Researcher: A tyrosine sits in a loop of this site, with valine-bearing strands nearby. The target is a hemagglutinin from Oxalobacteraceae, possibly just one domain, and the binder is a 76-residue minibinder.

Target: MKTLTLISRAAMVLATLTGLAACGGGSNVSNISVGGTVTGLTTGTLSLNNGYSSITLPTNTSTFAFTARVPTGYSFVTVVTAKSPDLTCRVTNGSGVASADVNNVLVACVPNQTLGGNVYGLTSGGLVLANGSDTVSVPVNTAPFVFPTKIGDGFAYGVTVLTQPAGLNCTVQNGAGTMSTTNVSNVVVNCVAQSAV

Starting binder: DYDYFNDNQRKNILENLEALKAMYDEEEVAPLEKMFQKIQANEDEDDGEKKRKKIQELFKEIAQFQEEMQEKQQQQ

Here is the predicted structure of the unmutated complex.
Amino acid sequence: MKTLTLISRAAMVLATLTGLAACGGGSNVSNISVGGTVTGLTTGTLSLNNGYSSITLPTNTSTFAFTARVPTGYSFVTVVTAKSPDLTCRVTNGSGVASADVNNVLVACVPNQTLGGNVYGLTSGGLVLANGSDTVSVPVNTAPFVFPTKIGDGFAYGVTVLTQPAGLNCTVQNGAGTMSTTNVSNVVVNCVAQSAV
Amino acid sequence: DYDYFNDNQRKNILENLEALKAMYDEEEVAPLEKMFQKIQANEDEDDGEKKRKKIQELFKEIAQFQEEMQEKQQQQ
């Protein structure tokens, strides 16, 4: 086996390998802890990976440390690898050089909010509204609607009519905006009978 | 003297890139993936310190990417 016959990465260090019998072997020691705090993990779990290990944190976790240590002088980067669709999470201080234990990684999560409103004049079926790839079918004679996907703080939205109901022309008011920290319920869809043209 | 770019680190970098592709547009992540492919393509030619520096640069770019995506979300 080539790996076994190459006892050291540099063959010319055979003397150091024979000297290591008393001191133990290894070219590198992983000894720097990386961790920090989480705020707002109020629903679901949160998965993180820093380039050396992954962890999955239960709901309401407020502190964490990665299971694998980082070699001294090596870099790390913290990525959110999974989260609840109901949260938006941001990483601060999540990267650097592991020169000393790191305990200031911050993952701050905030709740996503609902997008909805009311439909007026929906006397025929088939209305489908869209916000990007998210859609909602509104039943006949129904006024309130809410999109099934919540939207994160700071994300833009734009409600359009994807499918018009039979015999009606529906138009959208207040359909565009930027989500904040409260639900949006002021979208108005007005439906009127099509002209006999 | 050791192999800085080992199987475990390669696995974890791939997991991070896969997660970024799941959360963001694949077009936006493509430059990071090309950078990683370039590191892998030169793996036999580079010594340990060159590999370490290339991984450090990749991690800086991943951090900048994630911060930029978070800022774009806030600026809408």
């Amino acid at each position: 086996m080539k790996t076994l016959t190459l006892i050291s990465r540099a063959a010319m260090v055979l003397a150091t390998l024979t000297g290591l019998a008393a001191c133990g072997g290894g070219s590198n020691v992983s000894n720097i802890s990386v961790g920090g705090t989480v705020t707002g993990l109020t629903t679901g779990t949160l998965s993180l990976n820093n380039g050396y290990s992954s962890i999955t944190l239960p709901t309401n976790t407020s502190t964490f440390a990665f299971t694998a240590r980082v070699p001294t002088g090596y870099s790390f980067v913290t990525v959110v690898t999974a989260k609840s669709p109901d949260l938006t999470c941001r990483v601060t201080n999540g990267s650097g050089v592991a020169s000393a234990d790191v305990n200031n990684v911050l993952v701050a999560c905030v709740p996503n909010q609902t997008l909805g409103g009311n439909v007026y004049g929906l006397t025929s079926g088939g209305l489908v509204l869209a916000n990007g790839s998210d859609t909602v079918s509104v039943p006949v004679n129904t006024a309130p609607f809410v999109f099934p996907t919540k939207i994160g703080d700071g994300f833009a939205y734009g409600v359009t009519v994807l499918t018009q109901p039979a015999g009606l022309n529906c138009t959208v008011q207040n359909g565009a905006g930027t989500m904040s920290t409260t639900n949006v319920s002021n979208v108005v869809v007005n439906c009127v009978a099509q002209s006999a043209v | 003297d050791y192999d800085y770019f080992n199987d475990n680190q390669r696995k974890n970098i791939l997991e991070n890139l896969e997660a970024l592709k799941a959360m963001y547009d694949e077009e936006e992540v493509a430059p990071l993936e090309k950078m990683f492919q370039k590191i892998q393509a030169n793996e036999d030619e580079d010594d340990g310190e060159k590999k370490r520096k290339k991984i450090q640069e990749l991690f800086k770019e991943i951090a900048q990417f994630q911060e930029e995506m978070q800022e774009k979300q806030q600026q809408q």

Modeller: That is the target's Tyr52, and the binder's first and third helices both meet it. Every structure and outcome here is computed, with nothing measured experimentally.

Researcher: In the first trial, methionine 23 to glutamate: good idea or bad for binding?

Modeller: Bad; predicted binding drops sharply. Met23, in the first helix, rests on the target's Val80 and Thr81, whereas the variant has no reliable pose. A charge probably suits that largely nonpolar patch poorly.

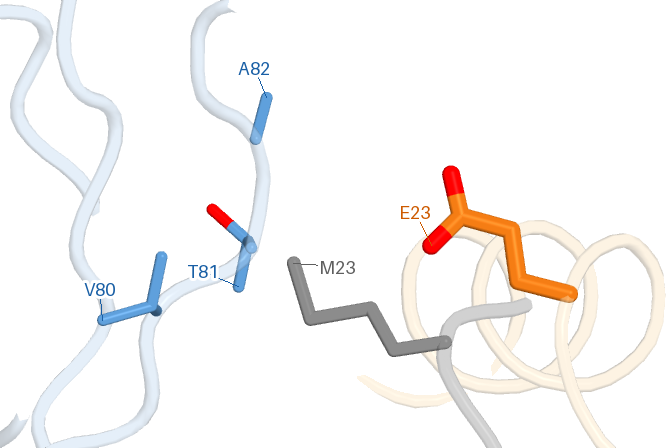
Methionine 23 to glutamate, overlaid on the earlier pose near Val80 and Thr81, with the old side chain gray, the new orange and target residues blue. Dashes in these pictures mark polar contacts in a single prediction; a bond that most other predictions lack is treated as absent in the text.

Researcher: Is isoleucine 62 to phenylalanine predicted to give the better binder?

Modeller: No, far worse. Ile62, in the third helix, touches the target's Val77. With phenylalanine no convincing complex forms, perhaps because the ring is too bulky.

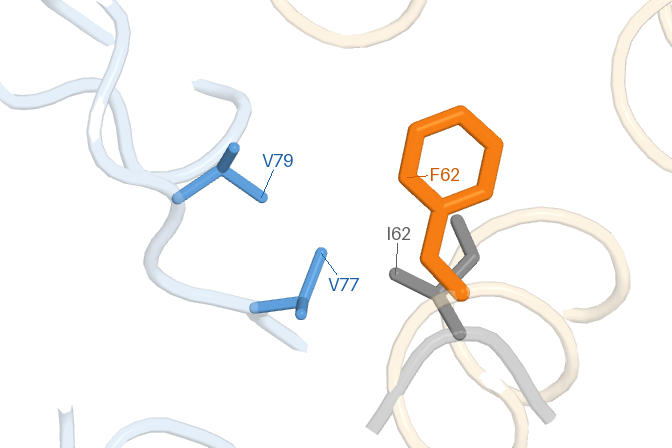
Isoleucine 62 to phenylalanine, beside the target's Val77 and Val79.

Researcher: What happens with aspartate 1 to isoleucine?

Modeller: Predicted binding deteriorates greatly, and the pose becomes uncertain. Asp1, in the binder's opening loop, has no lasting hold on the target, so contacts don't explain this.

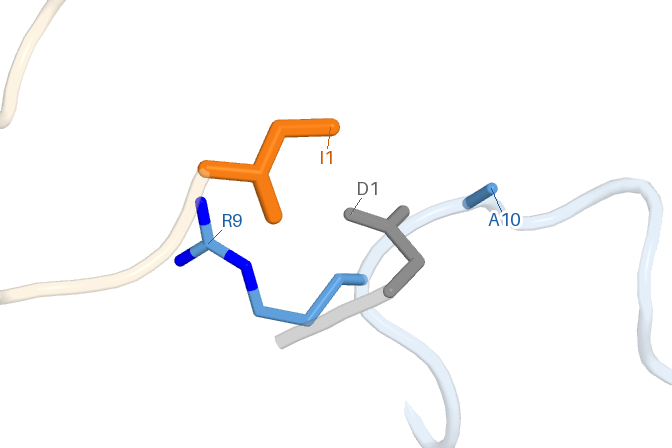
Aspartate 1 to isoleucine, overlaid on the earlier pose near the target's Arg9 and Ala10.

Researcher: Does glutamine 76 to tyrosine make the binder stick better?

Modeller: No, predicted binding is much worse. The binder's last residue lies against the target's Ala156 and hydrogen-bonds through its own backbone to Thr178. The variant cannot be placed confidently; the ring may not fit there.

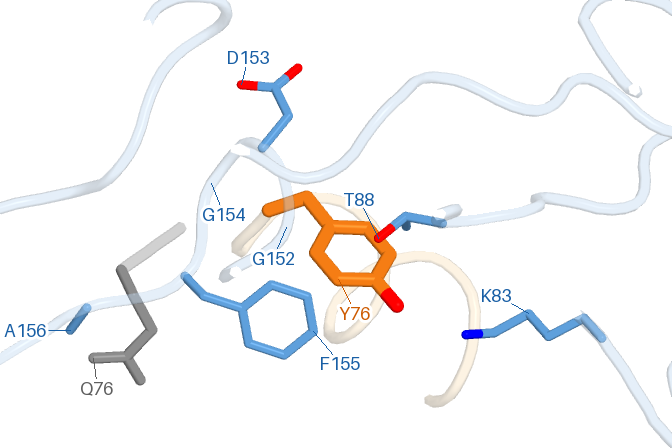
Glutamine 76 to tyrosine, overlaid on the earlier pose near the target's Phe155 and Ala156.

Researcher: Aspartate 1 to leucine: good idea or bad?

Modeller: Bad, with a large predicted drop and no dependable pose. Both greasy replacements for this acidic residue fare alike, though no lost contact accounts for either.

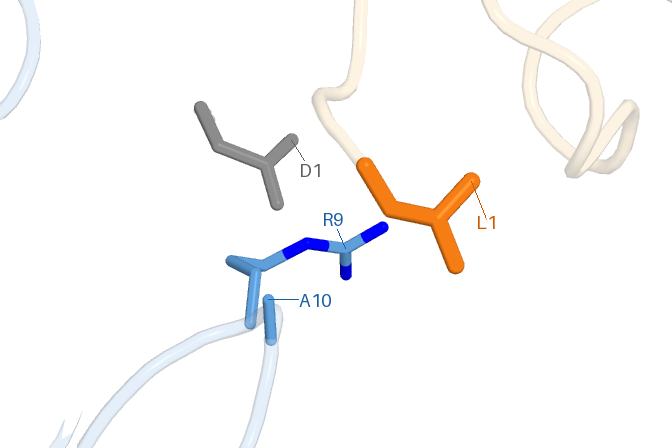
Aspartate 1 to leucine, overlaid on the earlier pose near the target's Arg9 and Ala10.

Researcher: Is the phenylalanine 59 to leucine variant the better binder?

Modeller: Yes, predicted better, and it becomes the running best. From the third helix, Phe59 spans the target's Gly51, Tyr52, Ser75, Phe76 and Val77, while leucine keeps Tyr52. The pose shifts: the binder's Arg52 and Gln56 make new contacts with the target's Tyr74, and Met23 leaves Val80 and Thr81 for Phe155. A smaller nonpolar side chain may let the helix settle more comfortably.

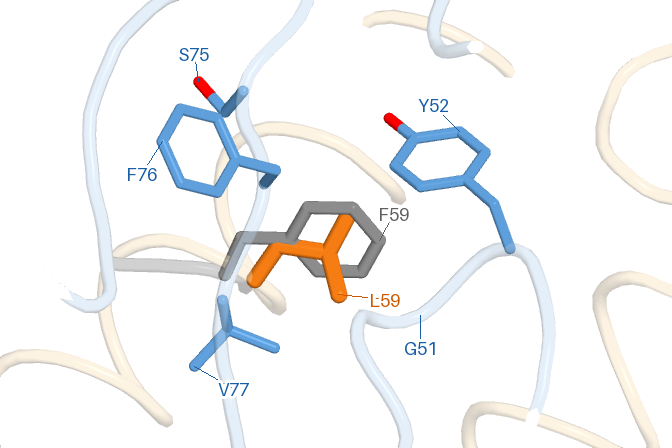
Phenylalanine 59 to leucine, with the target's Tyr52, Ser75 and Val77.

Researcher: With Leu59 in place, what does glutamine 56 to tyrosine do?

Modeller: Binding probably deteriorates a lot. Gln56, in the third helix, leans on the target's Tyr74; tyrosine meets Ser75 instead. The binder shifts, and its Lys60 loses Ser75 and its Gln73 loses Arg90, suggesting the ring displaces the helix.

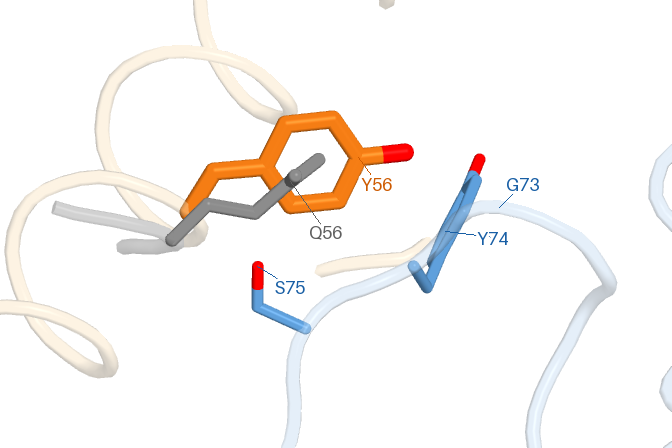
Glutamine 56 to tyrosine, near the target's Tyr74 and Ser75.

Researcher: Does glutamine 9 to alanine improve binding?

Modeller: No, the prediction is far worse. Gln9, in the first helix, lies against the target's Tyr52, which alanine seems too short to reach. The pose moves, and the binder's Asn8 loses its hydrogen bond to that tyrosine's backbone.

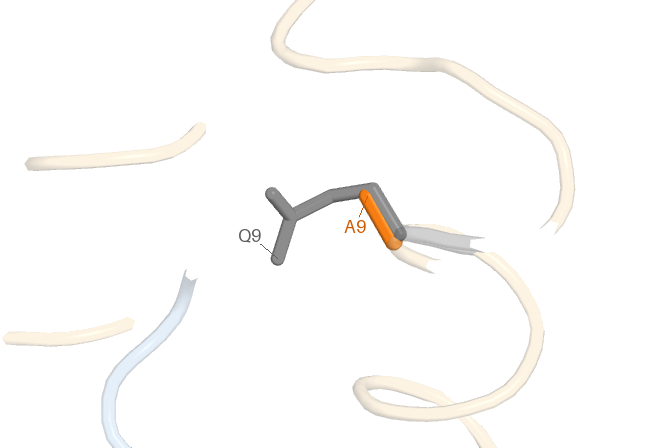
Glutamine 9 to alanine, with the old binder overlaid on the new pose and no target residue close enough to draw.

Researcher: Asparagine 12 to valine: good idea or bad?

Modeller: Bad; modelled affinity falls steeply. Asn12, in the first helix, nestles against the target's Asn49, Gly51 and Tyr52, hydrogen-bonding to Asn49 and the Tyr52 backbone. Valine's side chain cannot make such bonds, which may be why no reliable pose remains.

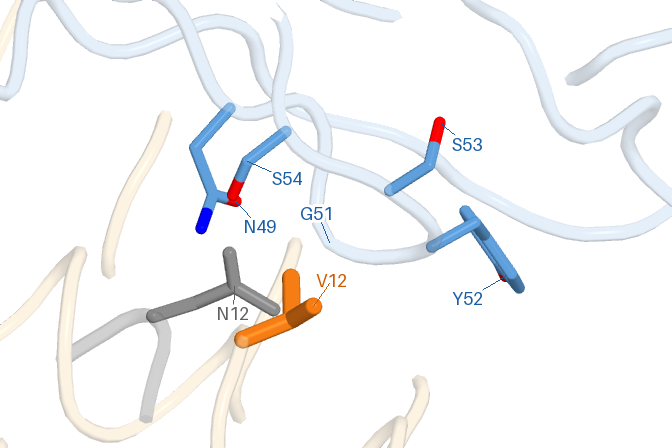
Asparagine 12 to valine, beside the target's Asn49, Gly51 and Tyr52.

Researcher: Is isoleucine 62 to phenylalanine better now that the binder carries Leu59?

Modeller: No, again predicted far worse. Isoleucine's contact with the target's Val77 gives way to an uncertain pose, so shrinking nearby position 59 apparently makes no room for this ring.

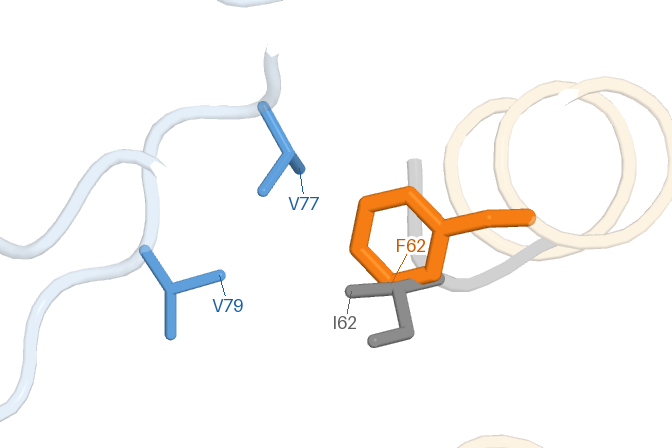
Isoleucine 62 to phenylalanine, overlaid on the earlier pose beside the target's Val77 and Val79.

Researcher: What happens with glutamine 66 to phenylalanine?

Modeller: Binding probably weakens greatly. Gln66, in the third helix, hydrogen-bonds to the backbone of the target's Thr78. Phenylalanine adds bulk without a polar tip, and either could explain why the variant finds no clear placement.

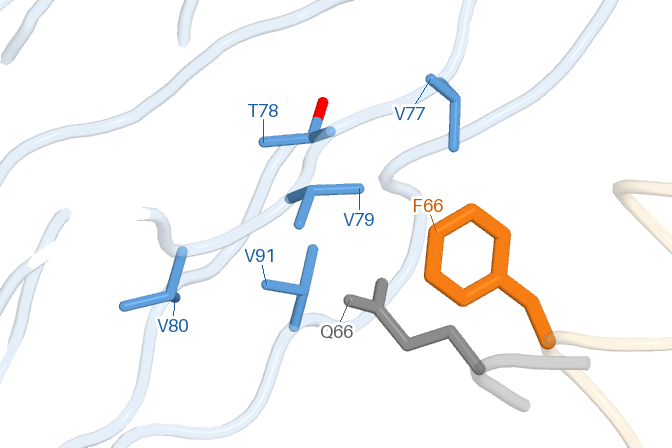
Glutamine 66 to phenylalanine, overlaid on the earlier pose near the target's Thr78 and Val79.

Researcher: Does asparagine 16 to isoleucine make it stick better?

Modeller: Yes, predicted binding improves, making this the running best. Asn16, in the first helix, hydrogen-bonds to the target's Asn49 and touches Val79. Isoleucine gives up the bonds but packs against both, and the binder's Leu59 replaces Ala63 on Val77. Covering Val79 with a nonpolar side chain plausibly outweighs those bonds.

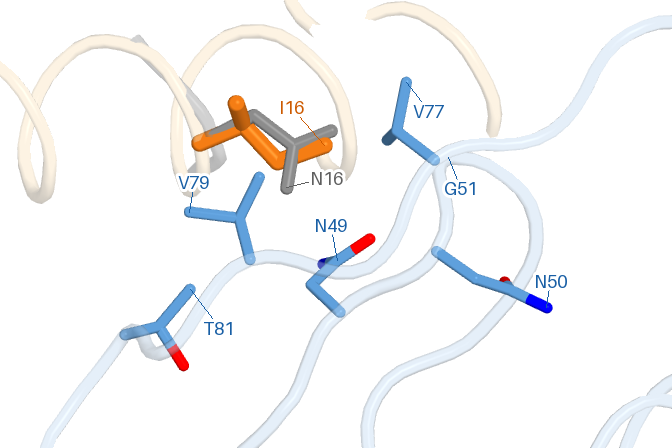
Asparagine 16 to isoleucine, with the target's Asn49 and Val79.

Researcher: Keeping Ile16 and Leu59, is glutamine 66 to aspartate a good idea?

Modeller: No, predicted binding drops. Glutamine's bond to the target's Thr78 backbone disappears, and aspartate only grazes Thr78 and Val79. The binder's Ile62 also loses Val77, and Gln73 its bond to Arg90. Alongside phenylalanine, this suggests a need for a long, neutral hydrogen-bonding side chain.

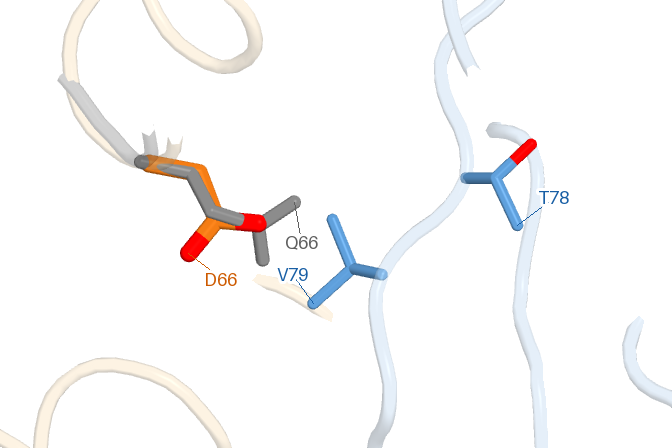
Glutamine 66 to aspartate near the target's Thr78 and Val79, with the old binder overlaid on the new pose.

Researcher: Is the leucine 59 to lysine variant the better binder?

Modeller: No, predicted worse. Leucine now sits against the target's Tyr52, Ser75 and Val77. Lysine reaches them too, hydrogen-bonding to Tyr52 and the Ser75 backbone, but the pose shifts and the binder's Gln56 loses those same bonds and its Tyr74 contact. Lysine seems to take its neighbour's partners while bringing charge near a valine.

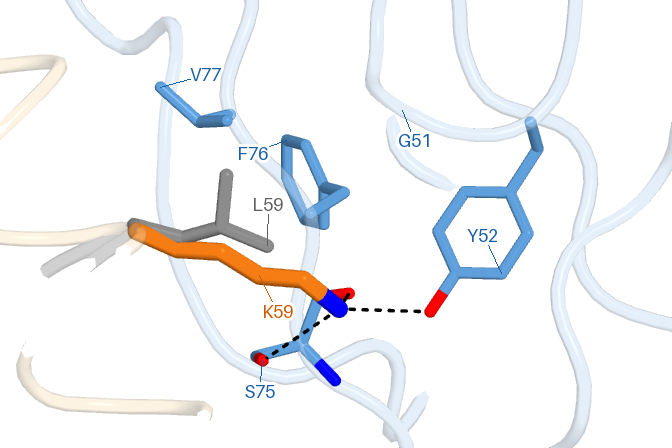
Leucine 59 to lysine, among the target's Tyr52, Ser75 and Val77.

Researcher: What happens with alanine 19 to phenylalanine?

Modeller: Binding probably deteriorates. Ala19, in the first helix, touches the target's Thr81. The ring adds Val80, but the binder's Ile62 loses Val77, so the bulk may disturb the neighbouring helix's fit.

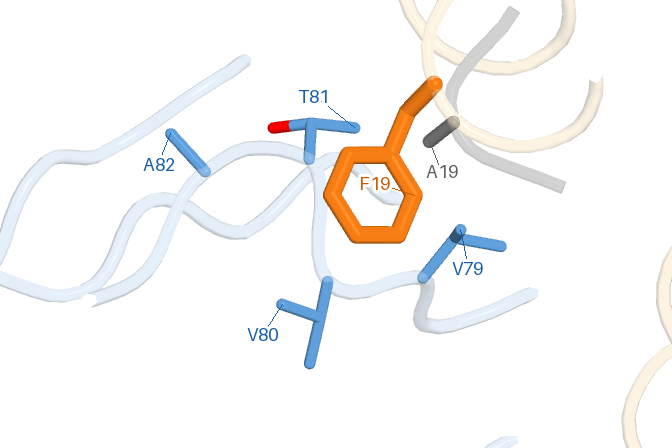
Alanine 19 to phenylalanine, beside the target's Val80 and Thr81.

Researcher: Does isoleucine 62 to alanine strengthen binding?

Modeller: No, predicted binding stays about level, and the running best keeps isoleucine. Alanine scarcely reaches the target's Val77, and Leu59 loses that contact too, but the binder's Ala63 picks it up, perhaps compensating.

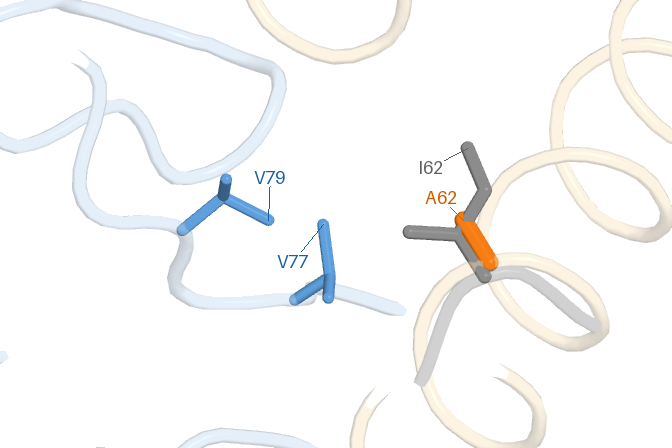
Isoleucine 62 to alanine, near the target's Val77 and Val79.

Researcher: Isoleucine 62 to lysine: good idea or bad?

Modeller: Bad; predicted binding plunges. Isoleucine's contact with the target's Val77 vanishes, lysine finds no lasting partner, and the binder docks differently. This position seems to tolerate shrinking, but neither a ring nor a long, charged side chain.

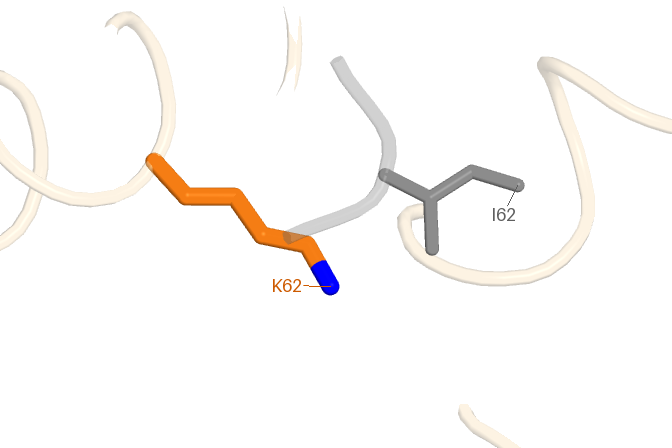
Isoleucine 62 to lysine, with the old binder overlaid on the new pose and no target residue close enough to draw.

Researcher: Is the glutamate 15 to threonine variant the better binder?

Modeller: No, predicted comparable, so glutamate stays. Glu15, in the first helix, hydrogen-bonds to the target's Asn49 and Ser54, while threonine rests on Thr81 instead. Ala63 again replaces Leu59 against the target's Val77. The bonds appear dispensable, or else the new packing offsets them.

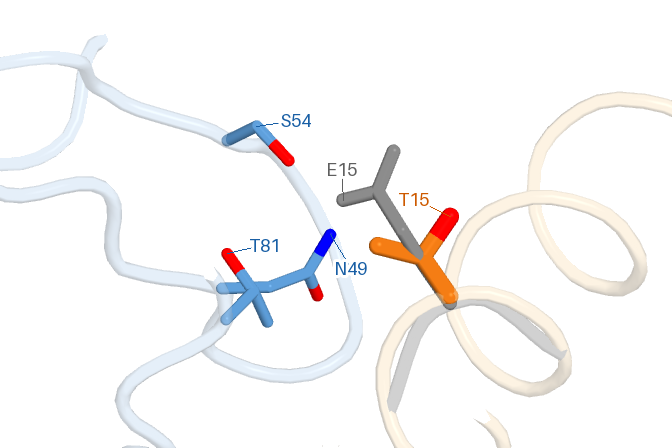
Glutamate 15 to threonine, with the target's Asn49, Ser54 and Thr81.

Researcher: Which design is best overall?

Modeller: The one carrying two swaps, phenylalanine 59 to leucine and asparagine 16 to isoleucine. It is predicted to bind far better than the start, with a confidently modelled interface.

Final binder: DYDYFNDNQRKNILEILEALKAMYDEEEVAPLEKMFQKIQANEDEDDGEKKRKKIQELLKEIAQFQEEMQEKQQQQ

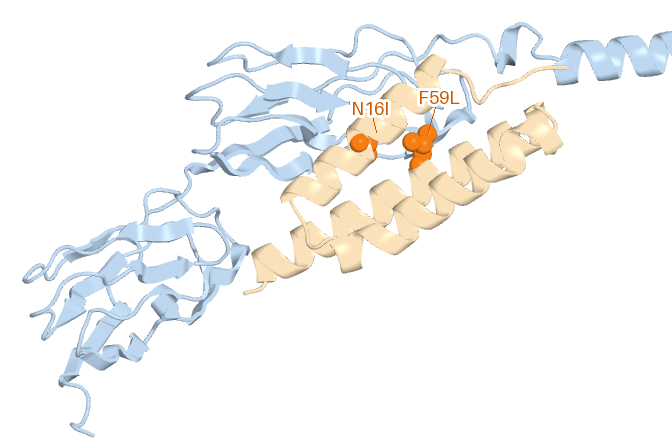
The final complex, with the target pale blue, the binder pale orange and the changed side chains as orange spheres.

Researcher: So what does this target want from a binder?

Modeller: The predictions favor medium-sized aliphatic side chains over its valines: Ile16 against the target's Val79 and Asn49, and Leu59 against Val77, Tyr52 and Ser75. Position 62 accepts isoleucine or alanine, and position 19 does better with alanine than with a ring.

Around that patch they favor neutral amides: the binder's Gln9 and Asn12 at the target's Tyr52 loop, Gln56 at Tyr52, Tyr74 and Ser75, and Gln66 at the Thr78 backbone. Glu15 is more negotiable.

They disfavor the aromatic rings tried at binder positions 19, 56, 59, 62, 66 and 76, the charges tried at 23, 59, 62 and 66, and isoleucine or leucine at position 1. More contacts alone do not ensure better predicted binding; a side chain apparently must also let both helices sit well.